# Nanobody substitutions at the surface of a Psychrobacter adhesin E family protein

The starting design is a 112-residue nanobody that sits with its CDR loops and one framework face against a surface-adhesin E family protein from Psychrobacter. All complexes are computational models, and every binding outcome is a prediction drawn from them rather than a measurement.

Target sequence: MKKLAILAVAGLMSVTASAKNWALISQTSKADFYIDLDSIDFSGRYPQAFIKYAYNQVRMPAADGIKFNEAVVLHQFDCKSRPMRLKSLSVLYKLNGVVAYHVSSPDDWIIYYLGTASEDITKFICSY

Starting nanobody: EVQLVESGGGLVQAGGSLRLSCVASGISDFSDVMAWYRQPPGNERDWVATIHDDSTDYADSVKGRFTVSRDNAKNTLYLQMNSLEPEDTATYYCWDQLFYIWGQGTLVTVSS

Predicted structure:
């Protein structure tokens, strides 16, 4: 129990504290993309890491009124498939560092797309 | 809540055409990258087409028959499907890279 409690605290710190080692890995006209280098985990069937989507301005859904300028996504990567693919395990949407919305359900696999952030992110992890 | 809503699915005979639409609600603009996927009954979701700014790319099985496009004024993504075949039968989903979200899907059934 002590070891499980320590792991739970570490897991919460990994999710809630933001990663402390954000490295820029891709840029587009609408967002910068960072990886938490300390979160990279190869211990499971699929590598995983936190990716931060830092939007260049506040985004506002017209219908819901939810505002956010950042998303922290826990991604898994399938480095063996061709094309390589990734999926989301969870997403925290934030406005100026404050959580605005949380998606905790794993999503489906997507392939990465050439000339896009998903290519840069996937290739970075799969060559790490 | 940010949502993508697909429409335009239905029953069509082989050789026919359909145009699918995906309208974003709850967001002011689409991302630079949008895609179409499809899930045949009882199978995994497969990539169909991607649009990235002015560039498009297609799965080999649909090249020359399907065209992805978008109308930024209407905040709408399109998939024009021509020369449809029974193996094109699937639920079609749109996907947005910026928000990392899926639509609810629209069913296309191609009968011989």
């Amino acid at each position: 129990m002590k070891k499980l409690a320590i792991l739970a605290v570490a897991g919460l710190m990994s999710v809630t504290a933001s990663a402390k080692n954000w490295a820029l890995i891709s840029q587009t006209s609408k967002a910068d993309f960072y990886i938490d280098l300390d979160s990279i985990d190869f211990s499971g069937r699929y590598p995983q890491a936190f990716i931060k989507y830092a939007y260049n301005q506040v985004r506002m859904p017209a219908a819901d009124g939810i505002k956010f300028n950042e998303a922290v996504v826990l991604h898994q990567f399938d480095c063996k498939s061709r094309p390589m693919r990734l999926k989301s395990l969870s997403v925290l949407y934030k406005l100026n560092g404050v959580v605005a919305y949380h998606v905790s359900s794993p999503d489906d696999w997507i392939i990465y797309y050439l000339g896009t952030a998903s290519e840069d992110i996937t290739k970075f992890i799969c060559s790490y | 809540e940010v949502q993508l809503v697909e429409s335009g699915g239905g029953l069509v005979q082989a050789g026919g055409s359909l145009r699918l639409s995906c309208v974003a609600s709850g967001i002011s603009d689409f991302s630079d990258v949008m895609a179409w996927y499809r899930q045949p009954p009882g199978n995994e979701r497969d990539w169909v087409a991607t649009i990235h700014d002015d560039s498009t790319d297609y799965a080999d099985s649909v090249k020359g028959r399907f065209t992805v496009s978008r109308d930024n004024a209407k905040n709408t993504l399109y998939l024009q499907m021509n020369s449809l075949e029974p193996e094109d039968t699937a639920t079609y989903y749109c996907w947005d890279q910026l928000f990392y979200i899926w639509g609810q899907g629209t069913l296309v059934t191609v009968s011989s």

Numbering is sequential along each chain and follows no antibody scheme. The binder's CDR1 carboxylates pair with target Lys30 and Arg59, while CDR3 lies across strands bearing target Tyr55, His75 and Ser88. CDR2 and the framework cover the target loop from Asp107 to Thr116. Each variant carries substitutions in the nanobody and is compared with the template, the best design up to that point.

## 1. p.Ser28Thr and p.Asp29Tyr

In CDR1, Ser28 has no consistent contact, while Asp29 forms salt bridges with target Lys30 and Arg59. Predicted binding is reduced, and the template stands. The variant cannot be placed reliably on the target. Losing a carboxylate beside basic residues is a plausible cause, although the substitutions are not separated.

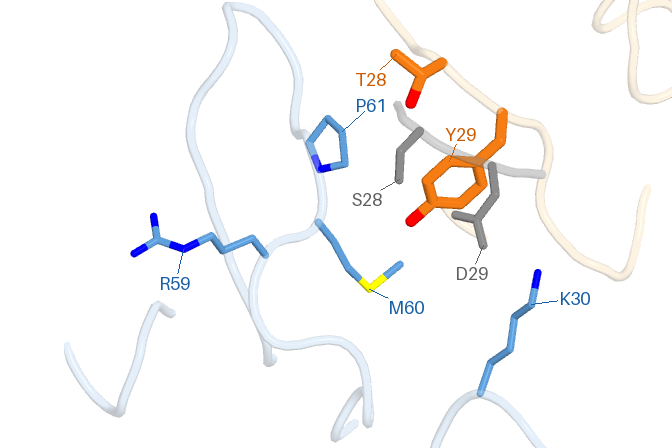
Binder p.Asp29Tyr and p.Ser28Thr near target Lys30, Arg59, Met60 and Pro61, with old side chains gray, new ones orange and target residues blue. The close-ups each come from a single predicted structure, whose polar contacts are dashed; only those that persist from model to model count as bonds in the text.

## 2. p.Gln97Arg

Gln97 of CDR3 hydrogen-bonds to Ser118 in a target helix. Arginine ranks lower and is dropped. No dependable binding orientation emerges, perhaps because a long, positive side chain is a poor partner for this site.

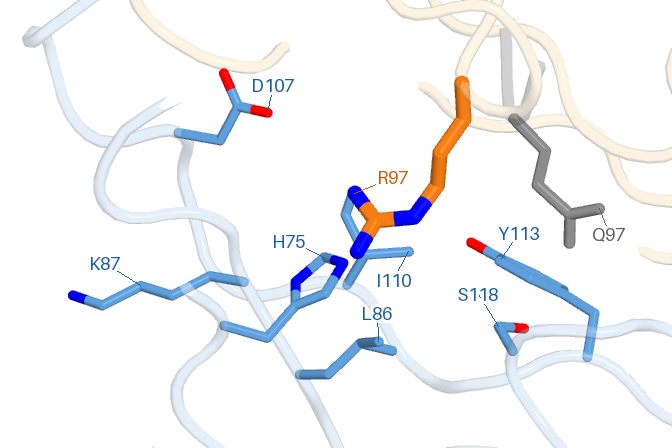
Binder p.Gln97Arg with target residues including Ile110, Tyr113 and Ser118.

## 3. p.Asp29Tyr and p.Ile101Val

Tyrosine again replaces the Asp29 that pairs with target Lys30 and Arg59, while CDR3 Ile101, which makes no lasting contact, is shortened. The pair is predicted to be damaging and is not kept. The binder's position is again uncertain. Suspicion falls on p.Asp29Tyr, shared with variant 1, but it is never tested alone.

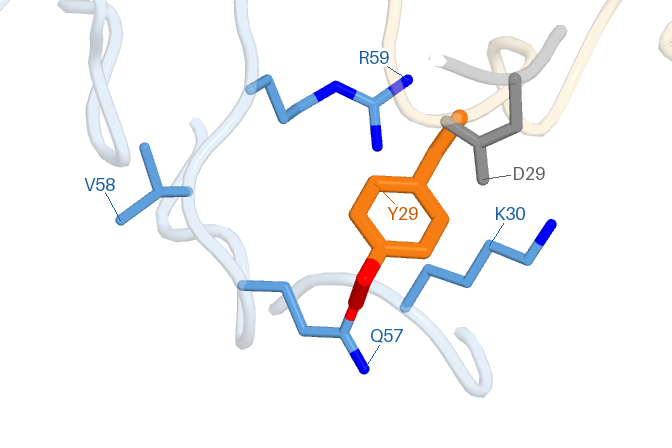
Binder p.Asp29Tyr beside target Lys30, Gln57, Val58 and Arg59.

## 4. p.Asp32Ala

Asp32 in CDR1 hydrogen-bonds to target Ser29 and forms a salt bridge with target Lys30. By the model, the alanine variant is less likely to bind, so Asp32 stays. The complex has no well-defined arrangement. A methyl group can make neither interaction, which suggests that this target loop needs a polar partner.

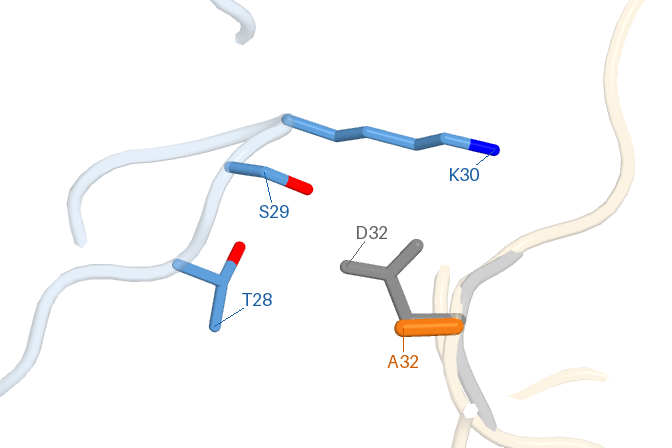
Binder p.Asp32Ala, overlaid on the template's pose, near target Thr28, Ser29 and Lys30.

## 5. p.His52Val and p.Gln97Glu

His52 of CDR2 rests against target Gly115 and Thr116, and Gln97 hydrogen-bonds to target Ser118. The modelled interface improves, and this variant becomes the template.

Val52 still touches target Thr116. Glu97 keeps the Ser118 bond, lies against Ala117 and accepts hydrogen bonds from the backbone of both target residues, although several binder contacts with target Tyr113 lapse. A carboxylate is well suited to exposed backbone NH groups at the start of a helix. That may explain the gain, but Val52 could also contribute.

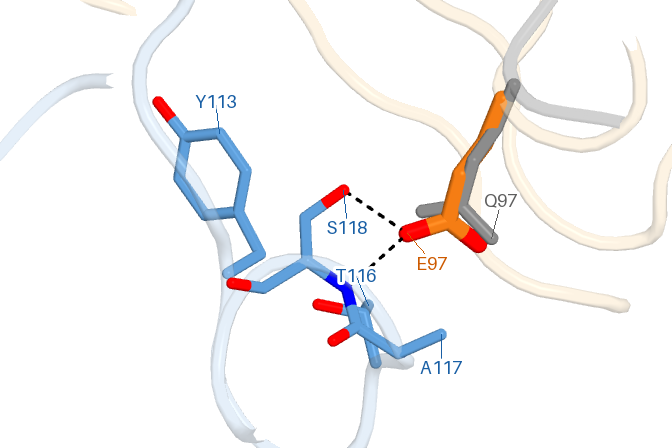
Binder p.Gln97Glu beside target Tyr113, Thr116, Ala117 and Ser118.

## 6. p.Tyr100Lys

Tyr100 of CDR3 nestles among target Tyr53, His75, Leu86, Lys87, Ser88 and Ile110, and hydrogen-bonds to the Leu86 backbone. Lysine reduces predicted binding and is discarded. The model finds no convincing placement. A thin, charged chain probably cannot fill the space occupied by a ring.

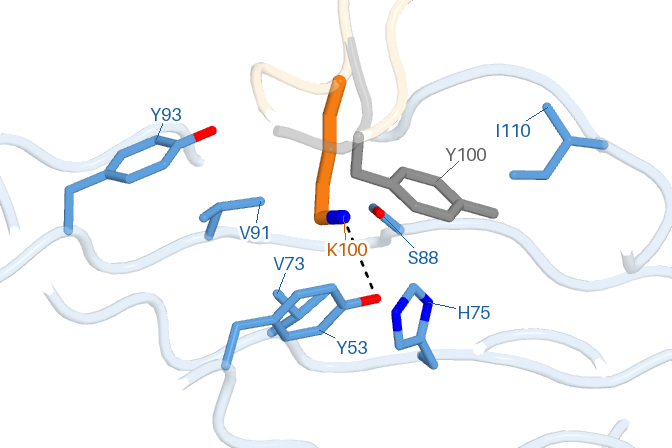
Binder p.Tyr100Lys with target residues including Tyr53, His75, Ser88 and Ile110.

## 7. p.Tyr100Trp

The same tyrosine, seated between target His75, Ser88 and Ile110, now becomes tryptophan. This substitution is predicted to be advantageous and enters the template.

Trp100 retains most of the packing, gives up target Tyr53 and trades the Leu86 backbone bond for one to target Asp107. Binder Trp102 also engages Asp107, while Glu97 loses its bond to the target Ala117 backbone. The indole likely suits this pocket by combining a broad nonpolar face with a hydrogen-bond donor.

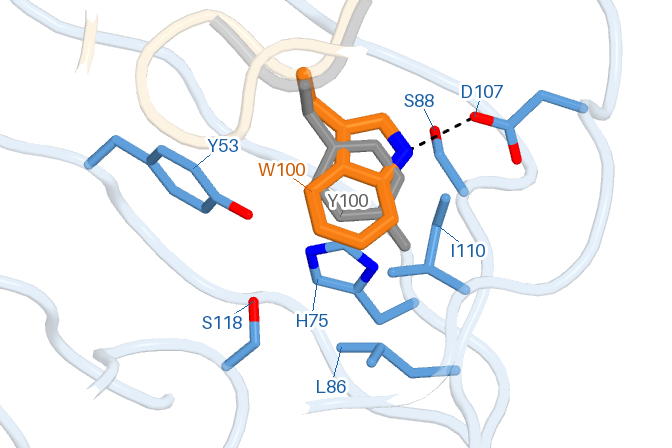
Binder p.Tyr100Trp with target residues including His75, Ser88, Asp107 and Ile110.

## 8. p.Phe99Tyr

Phe99 of CDR3 lies against target Tyr55, Arg59 and Phe68, and its backbone hydrogen-bonds to target Tyr93. Predicted binding is essentially unchanged, as is the template. Tyr99 keeps these contacts except Tyr55, and binder Asp32 regains a bond to target Ser29. The added hydroxyl finds no partner here, so the rings appear roughly interchangeable.

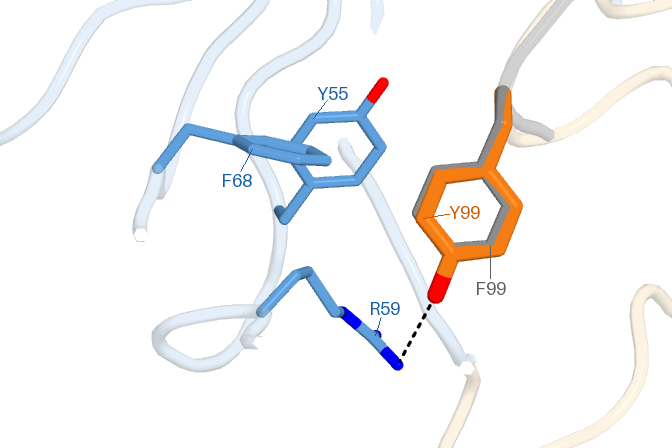
Binder p.Phe99Tyr among target Tyr55, Arg59 and Phe68.

## 9. p.Phe99Ile

Isoleucine replaces the ring that meets target Tyr55, Arg59 and Phe68. The variant ranks lower and is set aside. Ile99 reaches the same partners, but binder Trp100 loses its bond to target Asp107. The local contacts do not explain the decline, though a flat ring may fit better among aromatic and guanidinium groups.

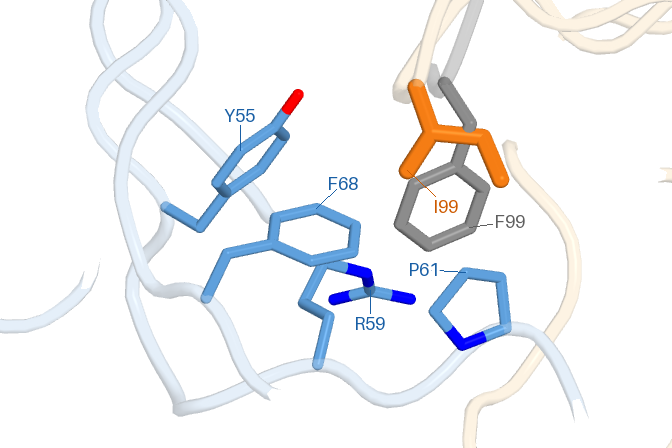
Binder p.Phe99Ile with target Tyr55, Arg59, Pro61 and Phe68.

## 10. p.Leu98Pro

Leu98 of CDR3 contacts target Lys30 and Tyr55, and its backbone hydrogen-bonds to Tyr55. Predicted binding is sharply reduced, and leucine is retained. No reliable complex is obtained. Proline lacks an amide hydrogen and restricts the backbone, so it may distort the loop as well as remove leucine's packing.

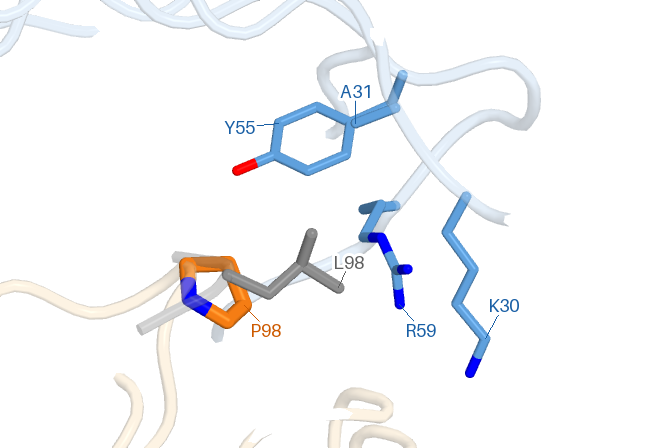
Binder p.Leu98Pro near target Lys30, Ala31, Tyr55 and Arg59.

## 11. p.Ile101Val

In the current template, binder Ile101 only grazes target Tyr93. Valine ranks higher and is carried forward.

Val101 has no persistent target contact. Elsewhere, binder Ile27 meets target Pro61, and binder Asp29 hydrogen-bonds to target Gln57 and rests against Arg59. The benefit is presumably indirect, perhaps through a small shift in the loops. It also strengthens the case against p.Asp29Tyr in variant 3.

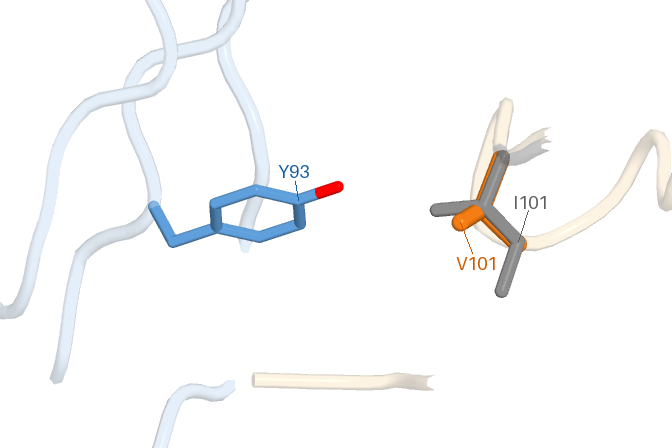
Binder p.Ile101Val and target Tyr93.

## 12. p.Phe30Met and p.Phe99Asn

CDR1 Phe30 bonds to target Lys30 through its backbone, while Phe99 contacts target Tyr55, Arg59, Phe68 and Tyr93. The modelled interface deteriorates markedly, and neither substitution is kept.

Met30 preserves the backbone bond. Asn99 hydrogen-bonds to target Arg59 but loses the ring's packing and the Tyr93 bond. That loss is the likelier cause, although an effect of Met30 on CDR1 shape cannot be excluded.

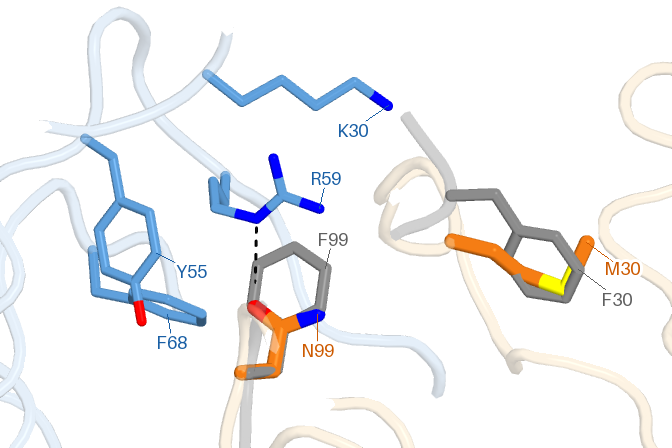
Binder p.Phe99Asn and p.Phe30Met with target Lys30, Tyr55, Arg59 and Phe68.

## 13. p.Glu97Tyr

Binder Glu97 hydrogen-bonds to the side chain and backbone of target Ser118. With tyrosine, the model makes binding much less likely, so glutamate remains.

Tyr97 lies against target Ile110 and Ser118 and bonds to the Ile111 backbone, but the Ser118 hydrogen bonds disappear. New contacts, including a salt bridge from binder Glu44 to target Arg85, do not compensate. Together with the arginine result, this suggests that the helix favors a compact hydrogen-bond acceptor.

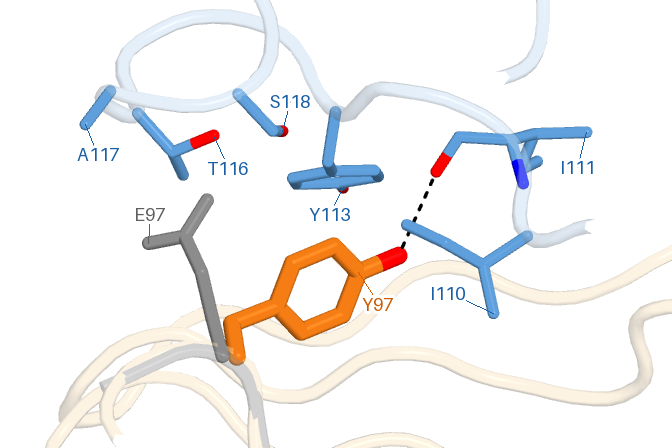
Binder p.Glu97Tyr with target residues including Ile110, Ile111 and Ser118.

## 14. p.Asp57Gly and p.Phe99Tyr

CDR2 Asp57 rests on target Tyr113, and Phe99 sits among target Tyr55, Arg59 and Phe68. Predicted binding is improved, and both substitutions join the template.

Gly57 only brushes target Tyr113. Tyr99 preserves all the phenylalanine contacts and adds a hydrogen bond to target Arg59, while binder Asp32 bonds to target Ser29. Because p.Phe99Tyr alone was neutral on an earlier template, removing a charge beside Tyr113 may matter. The new Arg59 bond is also a candidate, and the credit cannot be assigned.

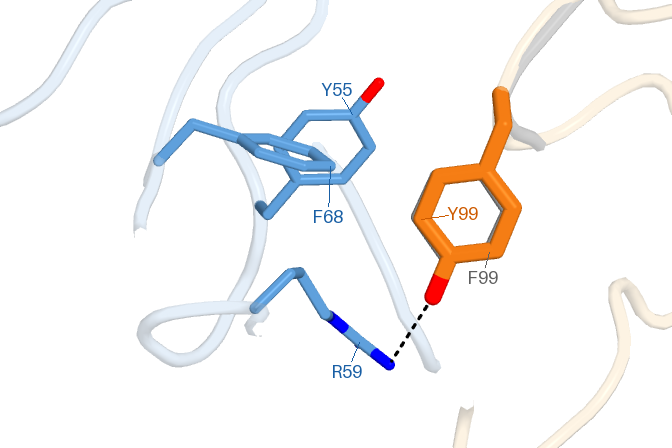
Binder p.Phe99Tyr beside target Tyr55, Arg59 and Phe68.

## 15. p.Val33Leu and p.Leu98His

CDR1 Val33 touches target Thr116, and Leu98 contacts target Lys30 and Tyr55. The combination is predicted to be severely damaging and is not adopted. The binder's placement becomes uncertain. Leu33 may crowd the target loop, or polar His98 may poorly replace leucine's nonpolar surface, and this variant cannot distinguish the two.

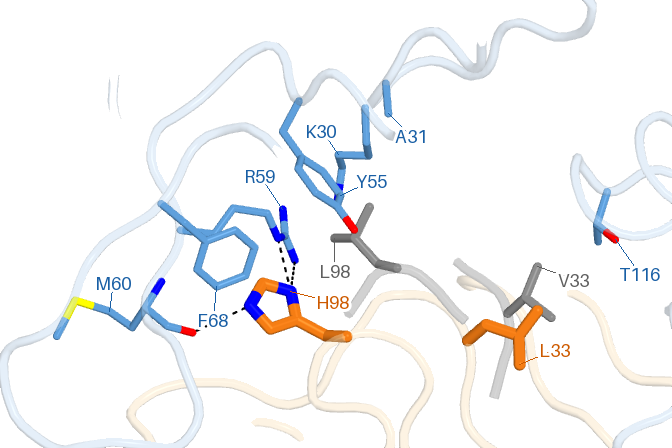
Binder p.Leu98His and p.Val33Leu with target residues including Lys30, Tyr55 and Thr116.

## 16. p.Asp32Glu

Binder Asp32 hydrogen-bonds to target Ser29 and pairs with target Lys30. Glutamate is predicted to be tolerated but brings no clear gain, so the template keeps aspartate. Glu32 holds the Ser29 bond without the salt bridge. Set against the alanine result, this suggests that an acidic, hydrogen-bonding group matters more than that particular ion pair.

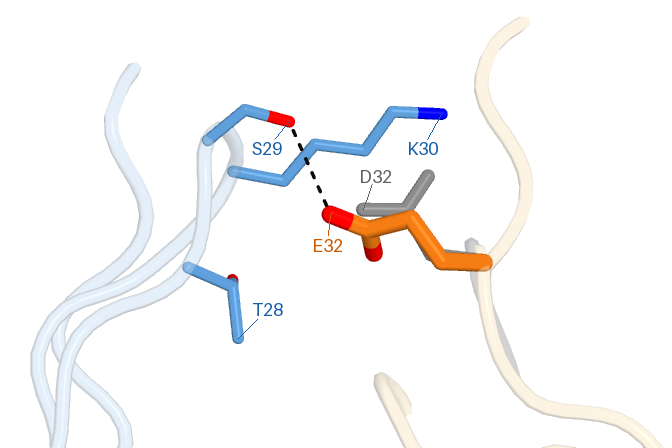
Binder p.Asp32Glu beside target Thr28, Ser29 and Lys30.

## Final design

Variant 14 is the best design overall, carrying p.His52Val, p.Asp57Gly, p.Gln97Glu, p.Phe99Tyr, p.Tyr100Trp and p.Ile101Val. It ranks far higher than the starting design, and its interface is modelled with confidence.

Final nanobody: EVQLVESGGGLVQAGGSLRLSCVASGISDFSDVMAWYRQPPGNERDWVATIVDDSTGYADSVKGRFTVSRDNAKNTLYLQMNSLEPEDTATYYCWDELYWVWGQGTLVTVSS

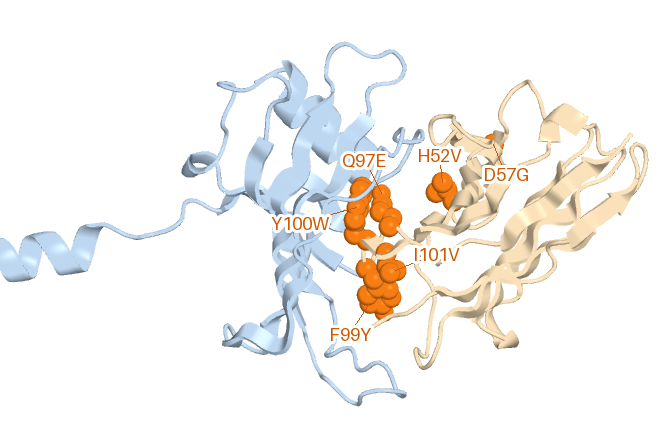
The final complex, with the target pale blue, the binder pale orange and side chains that differ from the start shown as orange spheres.

## What the predictions favor against this target

CDR3 carries the center of the modelled interface. The predictions favor tryptophan at binder position 100, in the pocket formed by target His75, Ser88 and Ile110, and an aromatic ring at 99 against target Tyr55, Arg59 and Phe68. They also favor leucine at 98, glutamate at 97 facing target Ser118, and valine over isoleucine at 101.

In CDR1, acidic residues at 29 and 32 complement target Arg59, Lys30 and Ser29. Binder Val52 and Gly57 accompany gains near target Tyr113, though neither is tested alone. Framework Tyr37, Arg45, Trp47 and Trp102 engage the same target loop and are never varied.

The predictions disfavor arginine or tyrosine at 97, proline at 98, isoleucine at 99, lysine at 100 and alanine at 32. Tyr29, Asn99, and His98 with Leu33 also warrant caution, although they appear only in paired substitutions.